Student: The target is a bacterial HEAT repeat domain-containing protein, possibly just one domain of it: MTIIDKLATSLHRKDEGPNQELAKEIANRDDRAAVKELVDNLHHSDKNIQSDCIKVLYEIGDLQPSLIAEYIQEFVAMLDHKNNRLVWGL

The starting design is a nanobody: QVQLVESGGGLVQPGGSLRLSCAASRSIGDAHLMGWYRQAPGKERESVASHLFGDITYYADSVKGRFTISRDNAKNTVYLQMNSLKPEDTAVYYCTTIDREDFEFSWGQGTQVTVSS

Folding the sequences together gives this model.
């Protein structure tokens, strides 16, 4: 079972409970591989999976910022990419 | 949504300093990202400095050691202290924040910074 399989969207849930629980588990275990999997899916074709990855990473950042710090440039780049259409084409 | 108003831009000589301010229309204490972007003529917008996750700061390599981001939650204001300014720092500087729930960016109107002899 991948980290993606534990996201709220993958569990067919509409509440943030699964994402918050997953973030707590990752932070408590210092699970760097799980953080990498979430980062690798920031450009997932399913927008709901993409959104859940972002939400879990933010929750991990609130709990254990050191897990996110090494990916800060990728995180900022993803936020730039997601926002580009509002600035460039509009 | 959140309205952002930048101020503090202007004309300054190389080596000079400016302090930009960004006032938000409501609380920014729990914002996931509060930051500064800039766009020079003919160039794409780029990230300059951001606060993430409360205490993590990001700086673009081109500004590290020269720029400092800070905030005053009581005033709902974010600052960018820019020291040792170079002509290459000339741009319109935009304050931004991201909505925690839908991850949409809010942008200010921009403030012009010009570094020239």
């Amino acid at each position: 079972m991948t980290i993606i399989d534990k996201l709220a969207t993958s569990l067919h849930r509409k509440d943030e409970g699964p994402n918050q629980e997953l973030a707590k588990e990752i932070a408590n275990r210092d699970d760097r591989a799980a953080v990498k999997e979430l980062v690798d899916n920031l450009h997932h074709s399913d927008k709901n999976i993409q959104s859940d990855c972002i939400k879990v990473l933010y929750e991990i950042g609130d709990l254990q910022p050191s897990l996110i710090a090494e990916y800060i440039q990728e995180f900022v780049a993803m936020l730039d990419h997601k926002n580009n259409r509002l600035v460039w084409g509009l | 949504q959140v309205q952002l108003v930048e101020s503090g831009g202007g004309l300054v000589q190389p080596g000079g300093s400016l302090r930009l301010s960004c006032a938000a229309s409501r609380s920014i204490g729990d914002a996931h990202l509060m930051g500064w972007y800039r766009q020079a003529p003919g160039k794409e917008r780029e990230s300059v400095a951001s606060h993430l996750f409360g205490d993590i700061t990001y700086y673009a390599d081109s500004v590290k050691g020269r720029f400092t981001i800070s905030r005053d939650n009581a005033k709902n204001t974010v600052y960018l202290q820019m020291n040792s300014l170079k002509p290459e720092d000339t741009a319109v500087y935009y304050c931004t924040t991201i909505d925690r729930e839908d991850f949409e960016f809010s942008w200010g109107q921009g403030t012009q910074v010009t570094v020239s002899s």

How does it sit?

Tutor: Structures and binding outcomes here are all computed, not measured. Numbering is sequential along each chain, not by an antibody scheme, and mutations always refer to the binder.

The nanobody lies against the target's helices. In CDR2, L52, F53, I56 and Y58 cover a largely hydrophobic surface around target I68, I72, F75 and V76. The target has its own Y58, touched by binder H32, F53 and F103. In CDR3, I98 and F105 meet target L79, and R100 forms a salt bridge with target D62. Framework Y37 hydrogen-bonds to target D80. This design is our first reference.

Student: What does the first trial, Y58R+R100F, do?

Tutor: Computed binding goes down, and no reliable pose emerges. Binder Y58 had covered target I72, Q73 and V76, while R100 paired with target D62. Trading a ring for a charge and a charge for a ring plausibly mismatches both sites, though their effects cannot be separated.

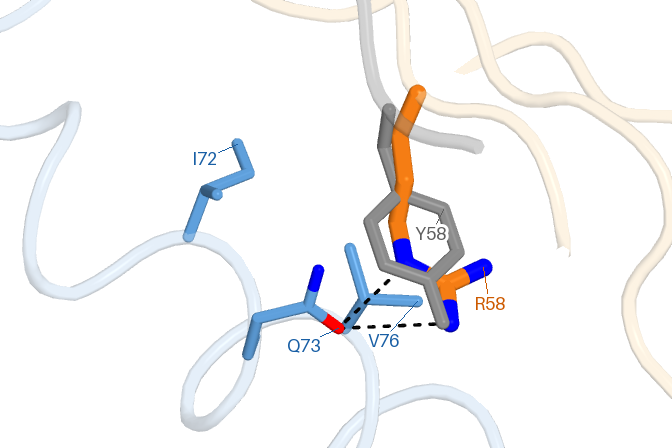
Y58R with target I72, Q73 and V76; close-ups show the old side chain gray, the new one orange and target residues blue. Only one of the repeated predictions is pictured each time, with dashes for its possible hydrogen bonds; the text goes by what most predictions agree on, which may be fewer bonds.

Student: And H32E+L33I+L52I+F103L?

Tutor: It is predicted to be tolerated, leaving the reference unchanged. In CDR1, E32 loses contact with target Y58, but I33 picks it up. I52 keeps target I72 and F75, and L103 moves from target K55 and Y58 to I54 and K82. The exchanges seem to balance.

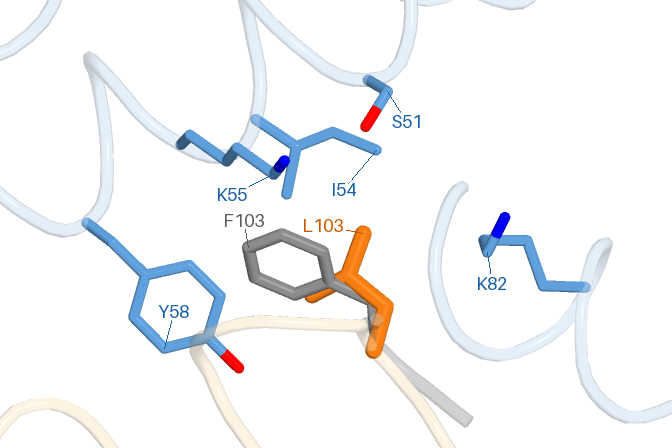
F103L with target S51, I54, K55, Y58 and K82.

Student: What about I98M+R100Y+F105L, all in CDR3?

Tutor: The score is about level, so the reference stays. M98 retains target L79, while L105 keeps only target N83. Y100 gives up the salt bridge and rests against target I54 and Y58, suggesting that new packing can replace that charge pair.

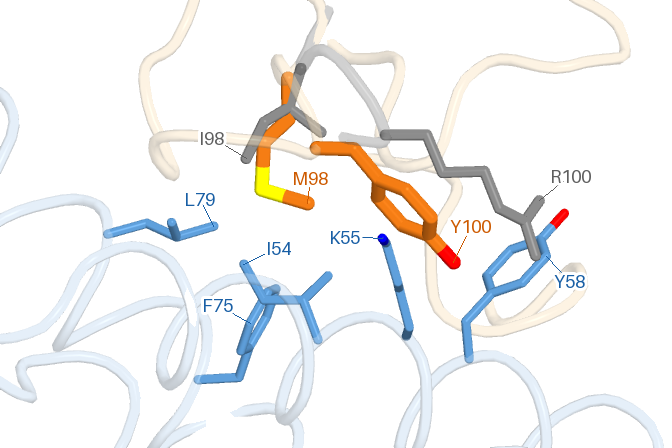
R100Y and I98M with target I54, K55, Y58, F75 and L79, the old binder laid onto the new pose.

Student: How does F53Y+Y58R+F103V fare?

Tutor: It is a poorer predicted binder, with no dependable placement. Binder F53 had nestled among target Y58, G61, I68 and F75, where an added hydroxyl might lack a partner. But the binder also loses its rings at 58 and 103.

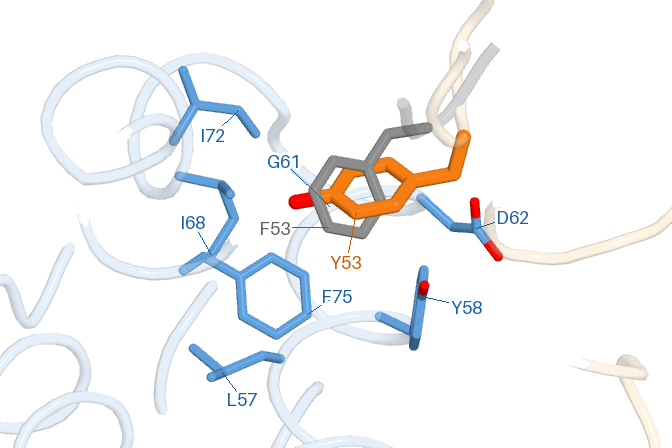
F53Y with target Y58, G61, I68, F75 and their neighbours.

Student: Suppose we take L52M+F53G+I98T+R100F?

Tutor: That is predicted to be damaging, and the pose becomes uncertain. Glycine removes the side chain that met target I68 and F75, while threonine offers target L79 less hydrophobic surface. Lost packing is a likely cause, alongside the missing salt bridge.

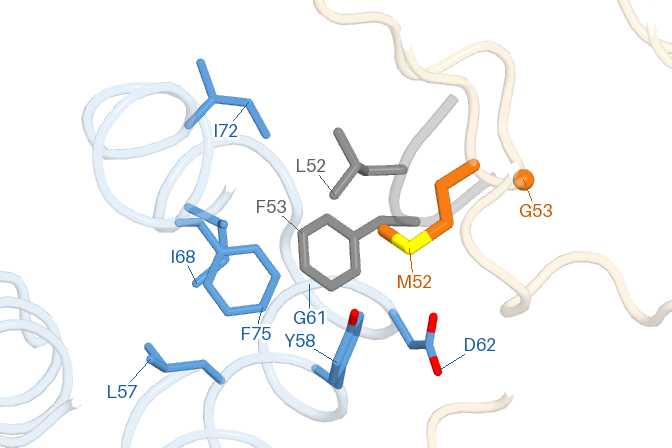
F53G and L52M with target Y58, I68, I72 and F75, the variant laid onto the earlier pose.

Student: What comes of F53Y+I56F+Y58L+F105S?

Tutor: It is inferior by the score and has no trustworthy pose. Binder I56 had fitted against target P65, A69 and I72, where phenylalanine may be too bulky. Serine, meanwhile, can hardly replace F105's hydrophobic contact with target L79.

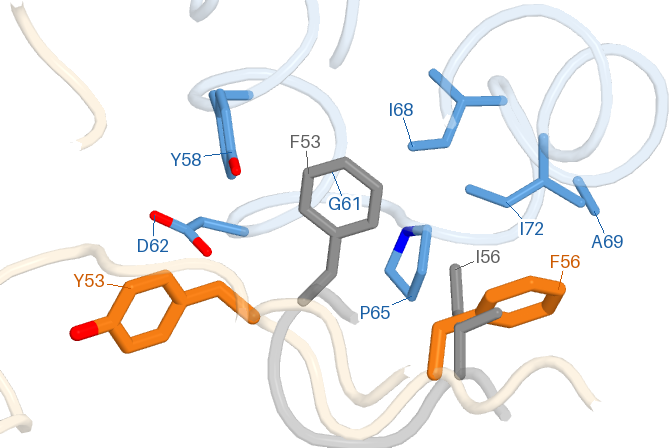
F53Y and I56F with target Y58, P65, I68, A69 and I72.

Student: And the CDR2 pair L52K+Y58W?

Tutor: We expect a weaker binder, again without a settled pose. Both original residues touched target I72. Lysine would bring a charge to that greasy surface, and tryptophan may not fit the space tyrosine occupied.

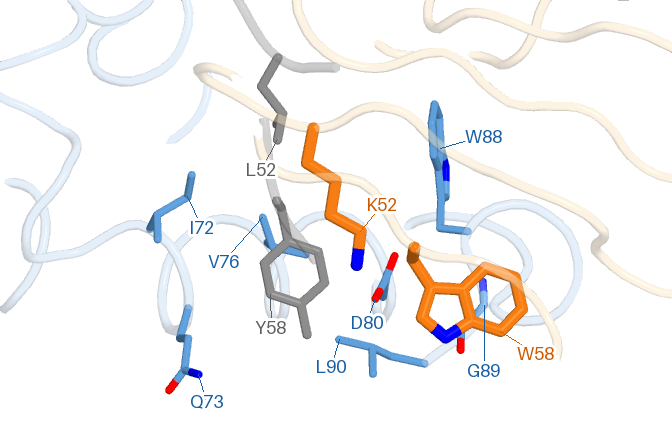
L52K and Y58W with target I72, Q73, V76, D80 and W88.

Student: Where does F53N+I56V+R100M+F103M leave us?

Tutor: Computed binding is roughly unchanged, and we keep the reference. The pose shifts: N53 hydrogen-bonds to target D62, which M100 lets go. V56 keeps only target P65, and M103 lies along target S51, I54 and K55. Binder L52 leaves target I72 and F75, and binder Y37 loses its hydrogen bond. So F53 is replaceable, at least in this different arrangement.

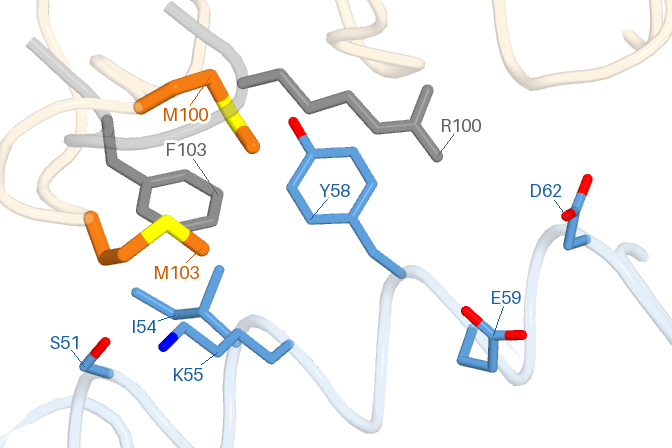
F103M and R100M with target S51, I54, K55, Y58, E59 and D62.

Student: How about F53L+Y58M+F103W+F105V?

Tutor: Predicted binding falls, and the model cannot place the binder reliably. These positions had covered a stretch from target K55 to N83. All remain hydrophobic, so shape probably matters as well as greasiness.

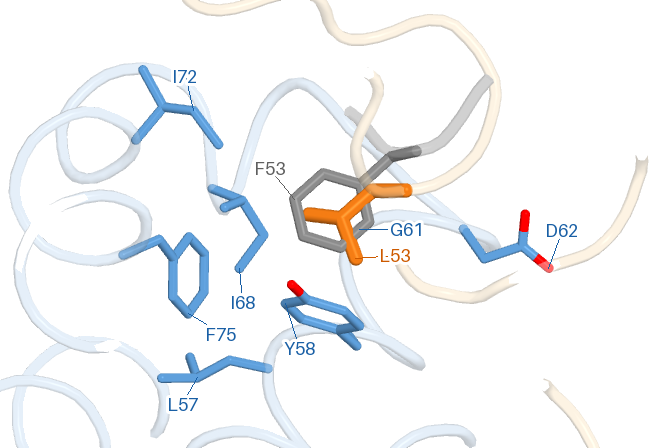
F53L with target L57, Y58, G61, I68, I72 and F75.

Student: What happens with A31L+H32Y+M34L+E101R?

Tutor: It is predicted to be neutral, and the reference holds. Y32 touches target Y58 as histidine did, L31 only grazes it, and positions 34 and 101 still make no lasting contact. A new hydrogen bond from framework E44 to target N84 brings no clear benefit.

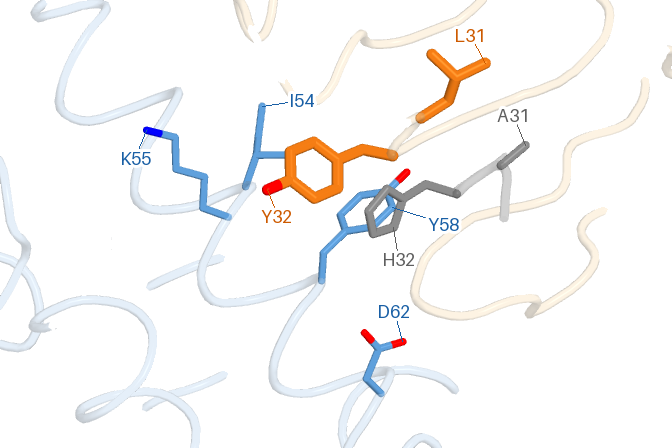
H32Y and A31L with target I54, K55, Y58 and D62.

Student: And L33F+L52N+F103S+F105L?

Tutor: This is a poorer predicted binder whose pose is unresolved. Small polar residues replace L52, which met target I72 and F75, and F103, which met target K55 and Y58. That probably strips useful packing from both loops.

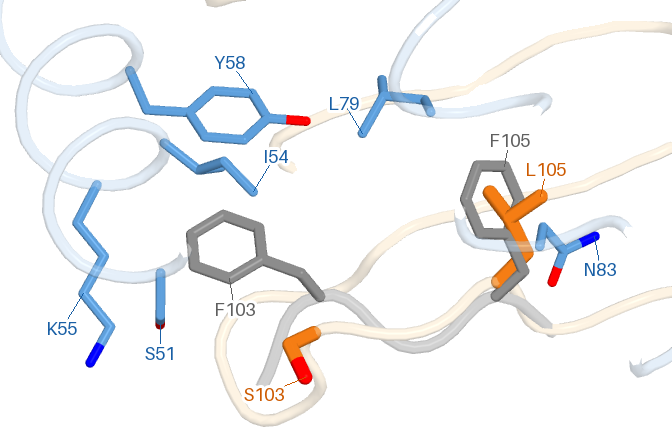
F103S and F105L with target I54, K55, Y58, L79 and N83, the variant laid onto the earlier pose.

Student: What does L52F+I98E+F103L+F105L give?

Tutor: Computed binding goes up, making this the new reference. F52 keeps target I72 and trades F75 for V76 and L79. E98 leaves target L79 to hydrogen-bond with target Y58. L103 settles among target I54, Y58, M78, L79 and K82, while L105 retains target L79. Both leucines make backbone hydrogen bonds to target N83, as framework R45 does to target N84.

Each leucine appeared earlier without a gain, so the benefit may come from F52, E98 or the combination.

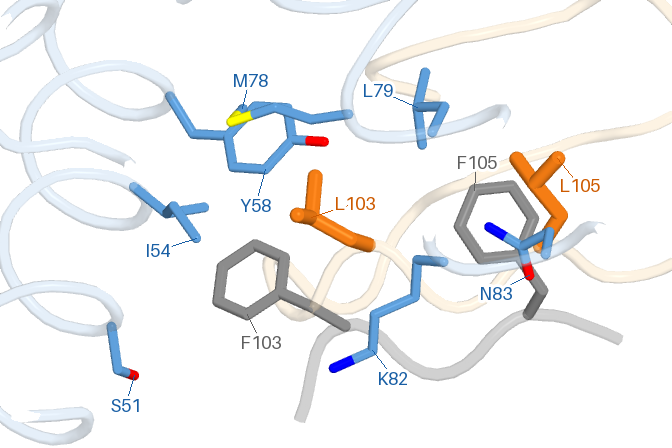
F103L and F105L with target I54, Y58, M78, L79, K82 and N83.

Student: From there, what about I56Y+Y58R+E98R+L105F?

Tutor: It is far inferior by the score, with no credible pose. Changing binder I56 and Y58 disturbs the cover over target P65, A69, I72 and V76. The charge also reverses at 98, next to target Y58, and 105 grows beside target N83. Any of these could contribute.

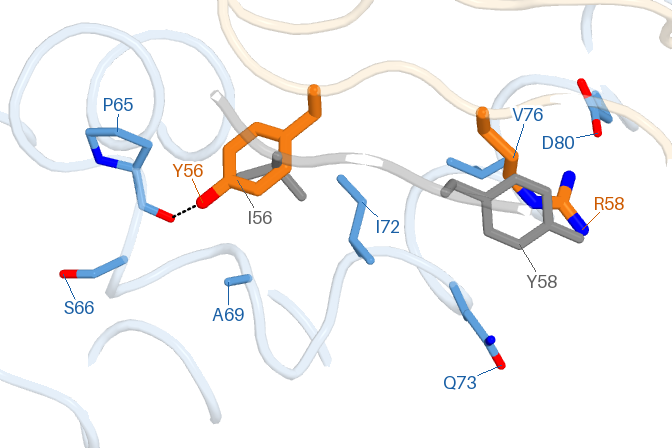
I56Y and Y58R with target P65, A69, I72, Q73 and V76.

Student: And E98R+E104Q?

Tutor: Computed binding goes down. R98 still hydrogen-bonds to target Y58, but Q104 loses the contact E104 had with target K82. The pose shifts, and binder L103 leaves target I54. Removing acidic groups and adding a positive one may suit the surroundings of that target lysine poorly.

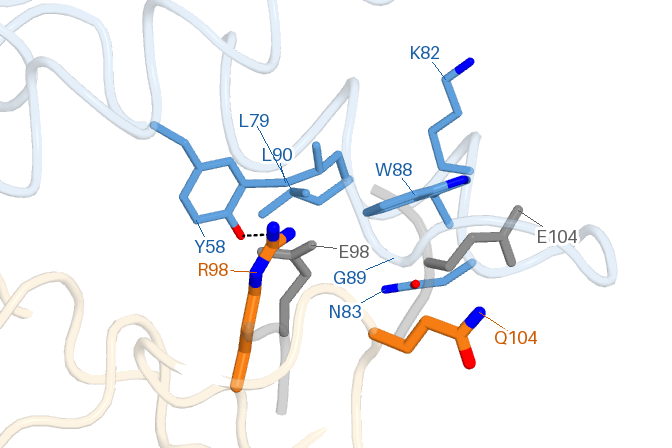
E98R and E104Q with target Y58, L79, K82 and N83.

Student: How does H32Y+L33V+R100K compare?

Tutor: It is a better predicted binder and becomes the reference. Y32 drops histidine's contacts with target Y58 and D62, but V33 now touches target Y58. R100 had no stable partner in the previous reference, whereas K100 lies against target Y58 and forms a salt bridge with target D62.

As the pose shifts, binder Y37 hydrogen-bonds to target N83, binder F52 gains target F75, and binder E101 moves away from the like-charged target E59. Better charge matching may explain part of the gain.

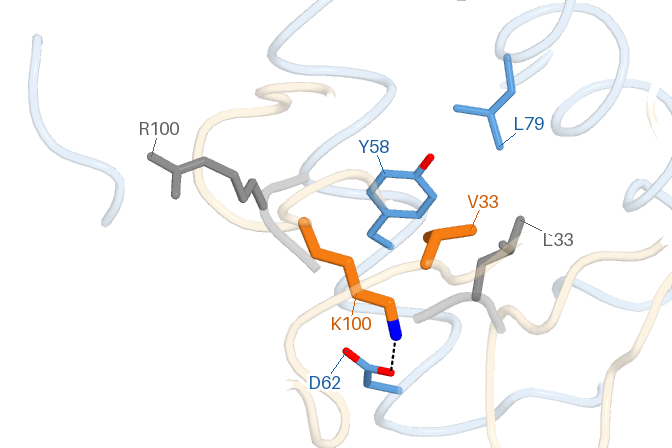
R100K and L33V with target Y58, D62 and L79.

Student: What of F52L+F53L+E101W+L103T?

Tutor: We expect a much weaker binder, and its placement is unreliable. Binder F52 and F53 had both touched target F75, with F52 extending to target L79 and F53 to target D62. L103 had lain along target S51, I54, K55 and Y58. Shrinking them together probably removes too much packing.

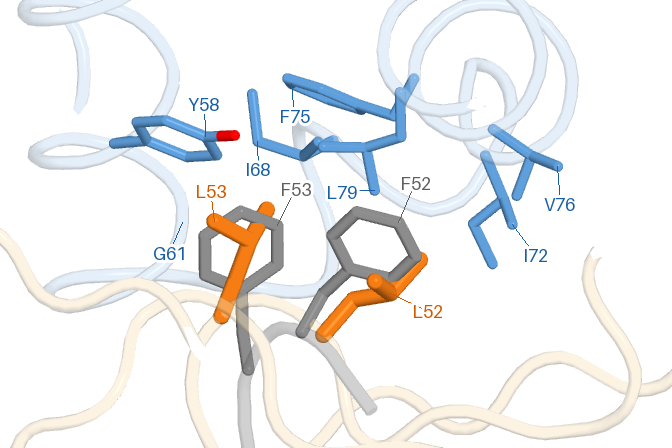
F53L and F52L with target Y58, I68, I72, F75, V76 and L79.

Student: And D30S+G54E+E101R+D102T?

Tutor: It is predicted to be advantageous, so it takes over as the reference. The contacts explain little. S30 only brushes target D62, as aspartate did, and binder positions 54 and 102 make no persistent contact. R101 skims target E16, Q20, K55 and E59. Less negative charge near the target's acids might help, though E101R was also in an earlier neutral trial.

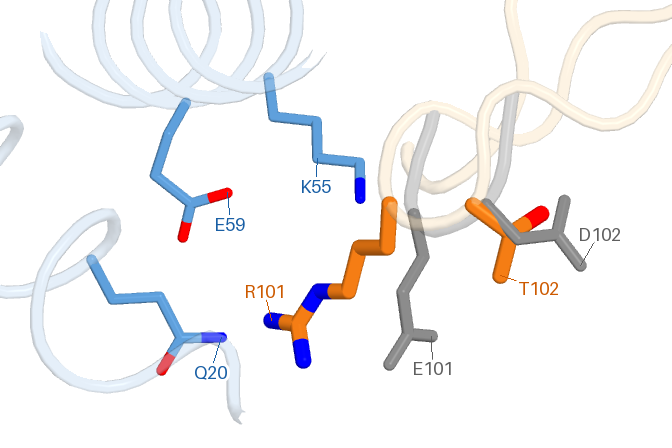
E101R and D102T with target Q20, K55 and E59.

Student: What does V33I+D55G do?

Tutor: It is superior by the score and is carried forward. I33 touches target Y58 as valine did, with slightly more hydrophobic bulk. Binder position 55 has no stable contact before or after, though glycine might ease the CDR2 turn. Binder Y37 and T96 gain target W88, while binder W107 leaves target N83. Neither mutation can be credited alone.

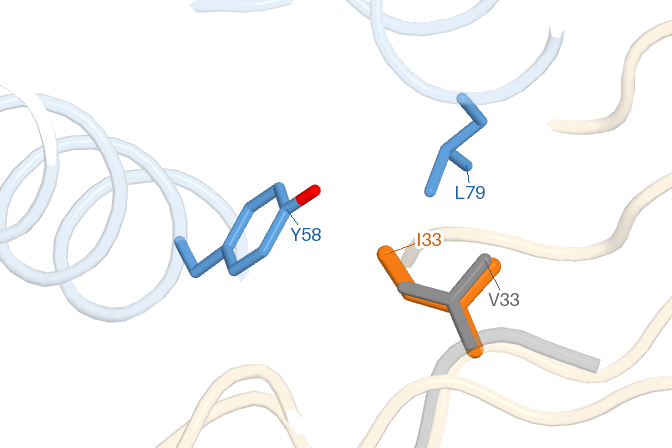
V33I with target Y58 and L79.

Student: Which design is best overall?

Tutor: That one, a far better predicted binder than the start, with a confidently modelled interface. It carries D30S+H32Y+L33I+L52F+G54E+D55G+I98E+R100K+E101R+D102T+F103L+F105L.

Its sequence is: QVQLVESGGGLVQPGGSLRLSCAASRSIGSAYIMGWYRQAPGKERESVASHFFEGITYYADSVKGRFTISRDNAKNTVYLQMNSLKPEDTAVYYCTTEDKRTLELSWGQGTQVTVSS

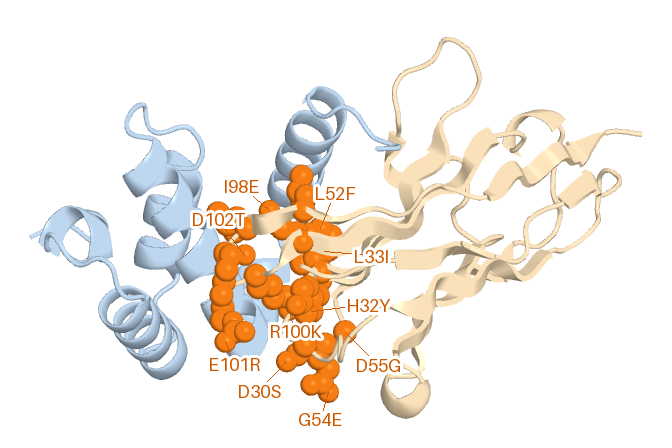
The final complex, target pale blue and binder pale orange, with side chains that differ from the start as orange spheres.

Student: So what does this target want from a binder?

Tutor: The predictions favor hydrophobic cover from CDR2 over target I68, I72, F75, V76 and L79: phenylalanines at binder 52 and 53, a compact aliphatic residue at 56 and tyrosine at 58. Every trial replacing that tyrosine fared worse, though it never changed alone.

Around target Y58, they favor isoleucine at binder 33, leucine at 103 and well-matched charges. Binder E98 hydrogen-bonds to that tyrosine and pairs with target K82, while binder K100 pairs with target D62. Further along, binder L105 meets target L86 in a loop, and binder Y37, R45, Y94, T96 and W107 gather around target W88, with Y37 and R45 also supplying hydrogen bonds nearby.

With the caveat that mutations came in groups, the predictions argue against polar or charged residues at binder 52, rings at 56, arginine at 98, and very small, branched-at-the-base or oversized side chains at 103.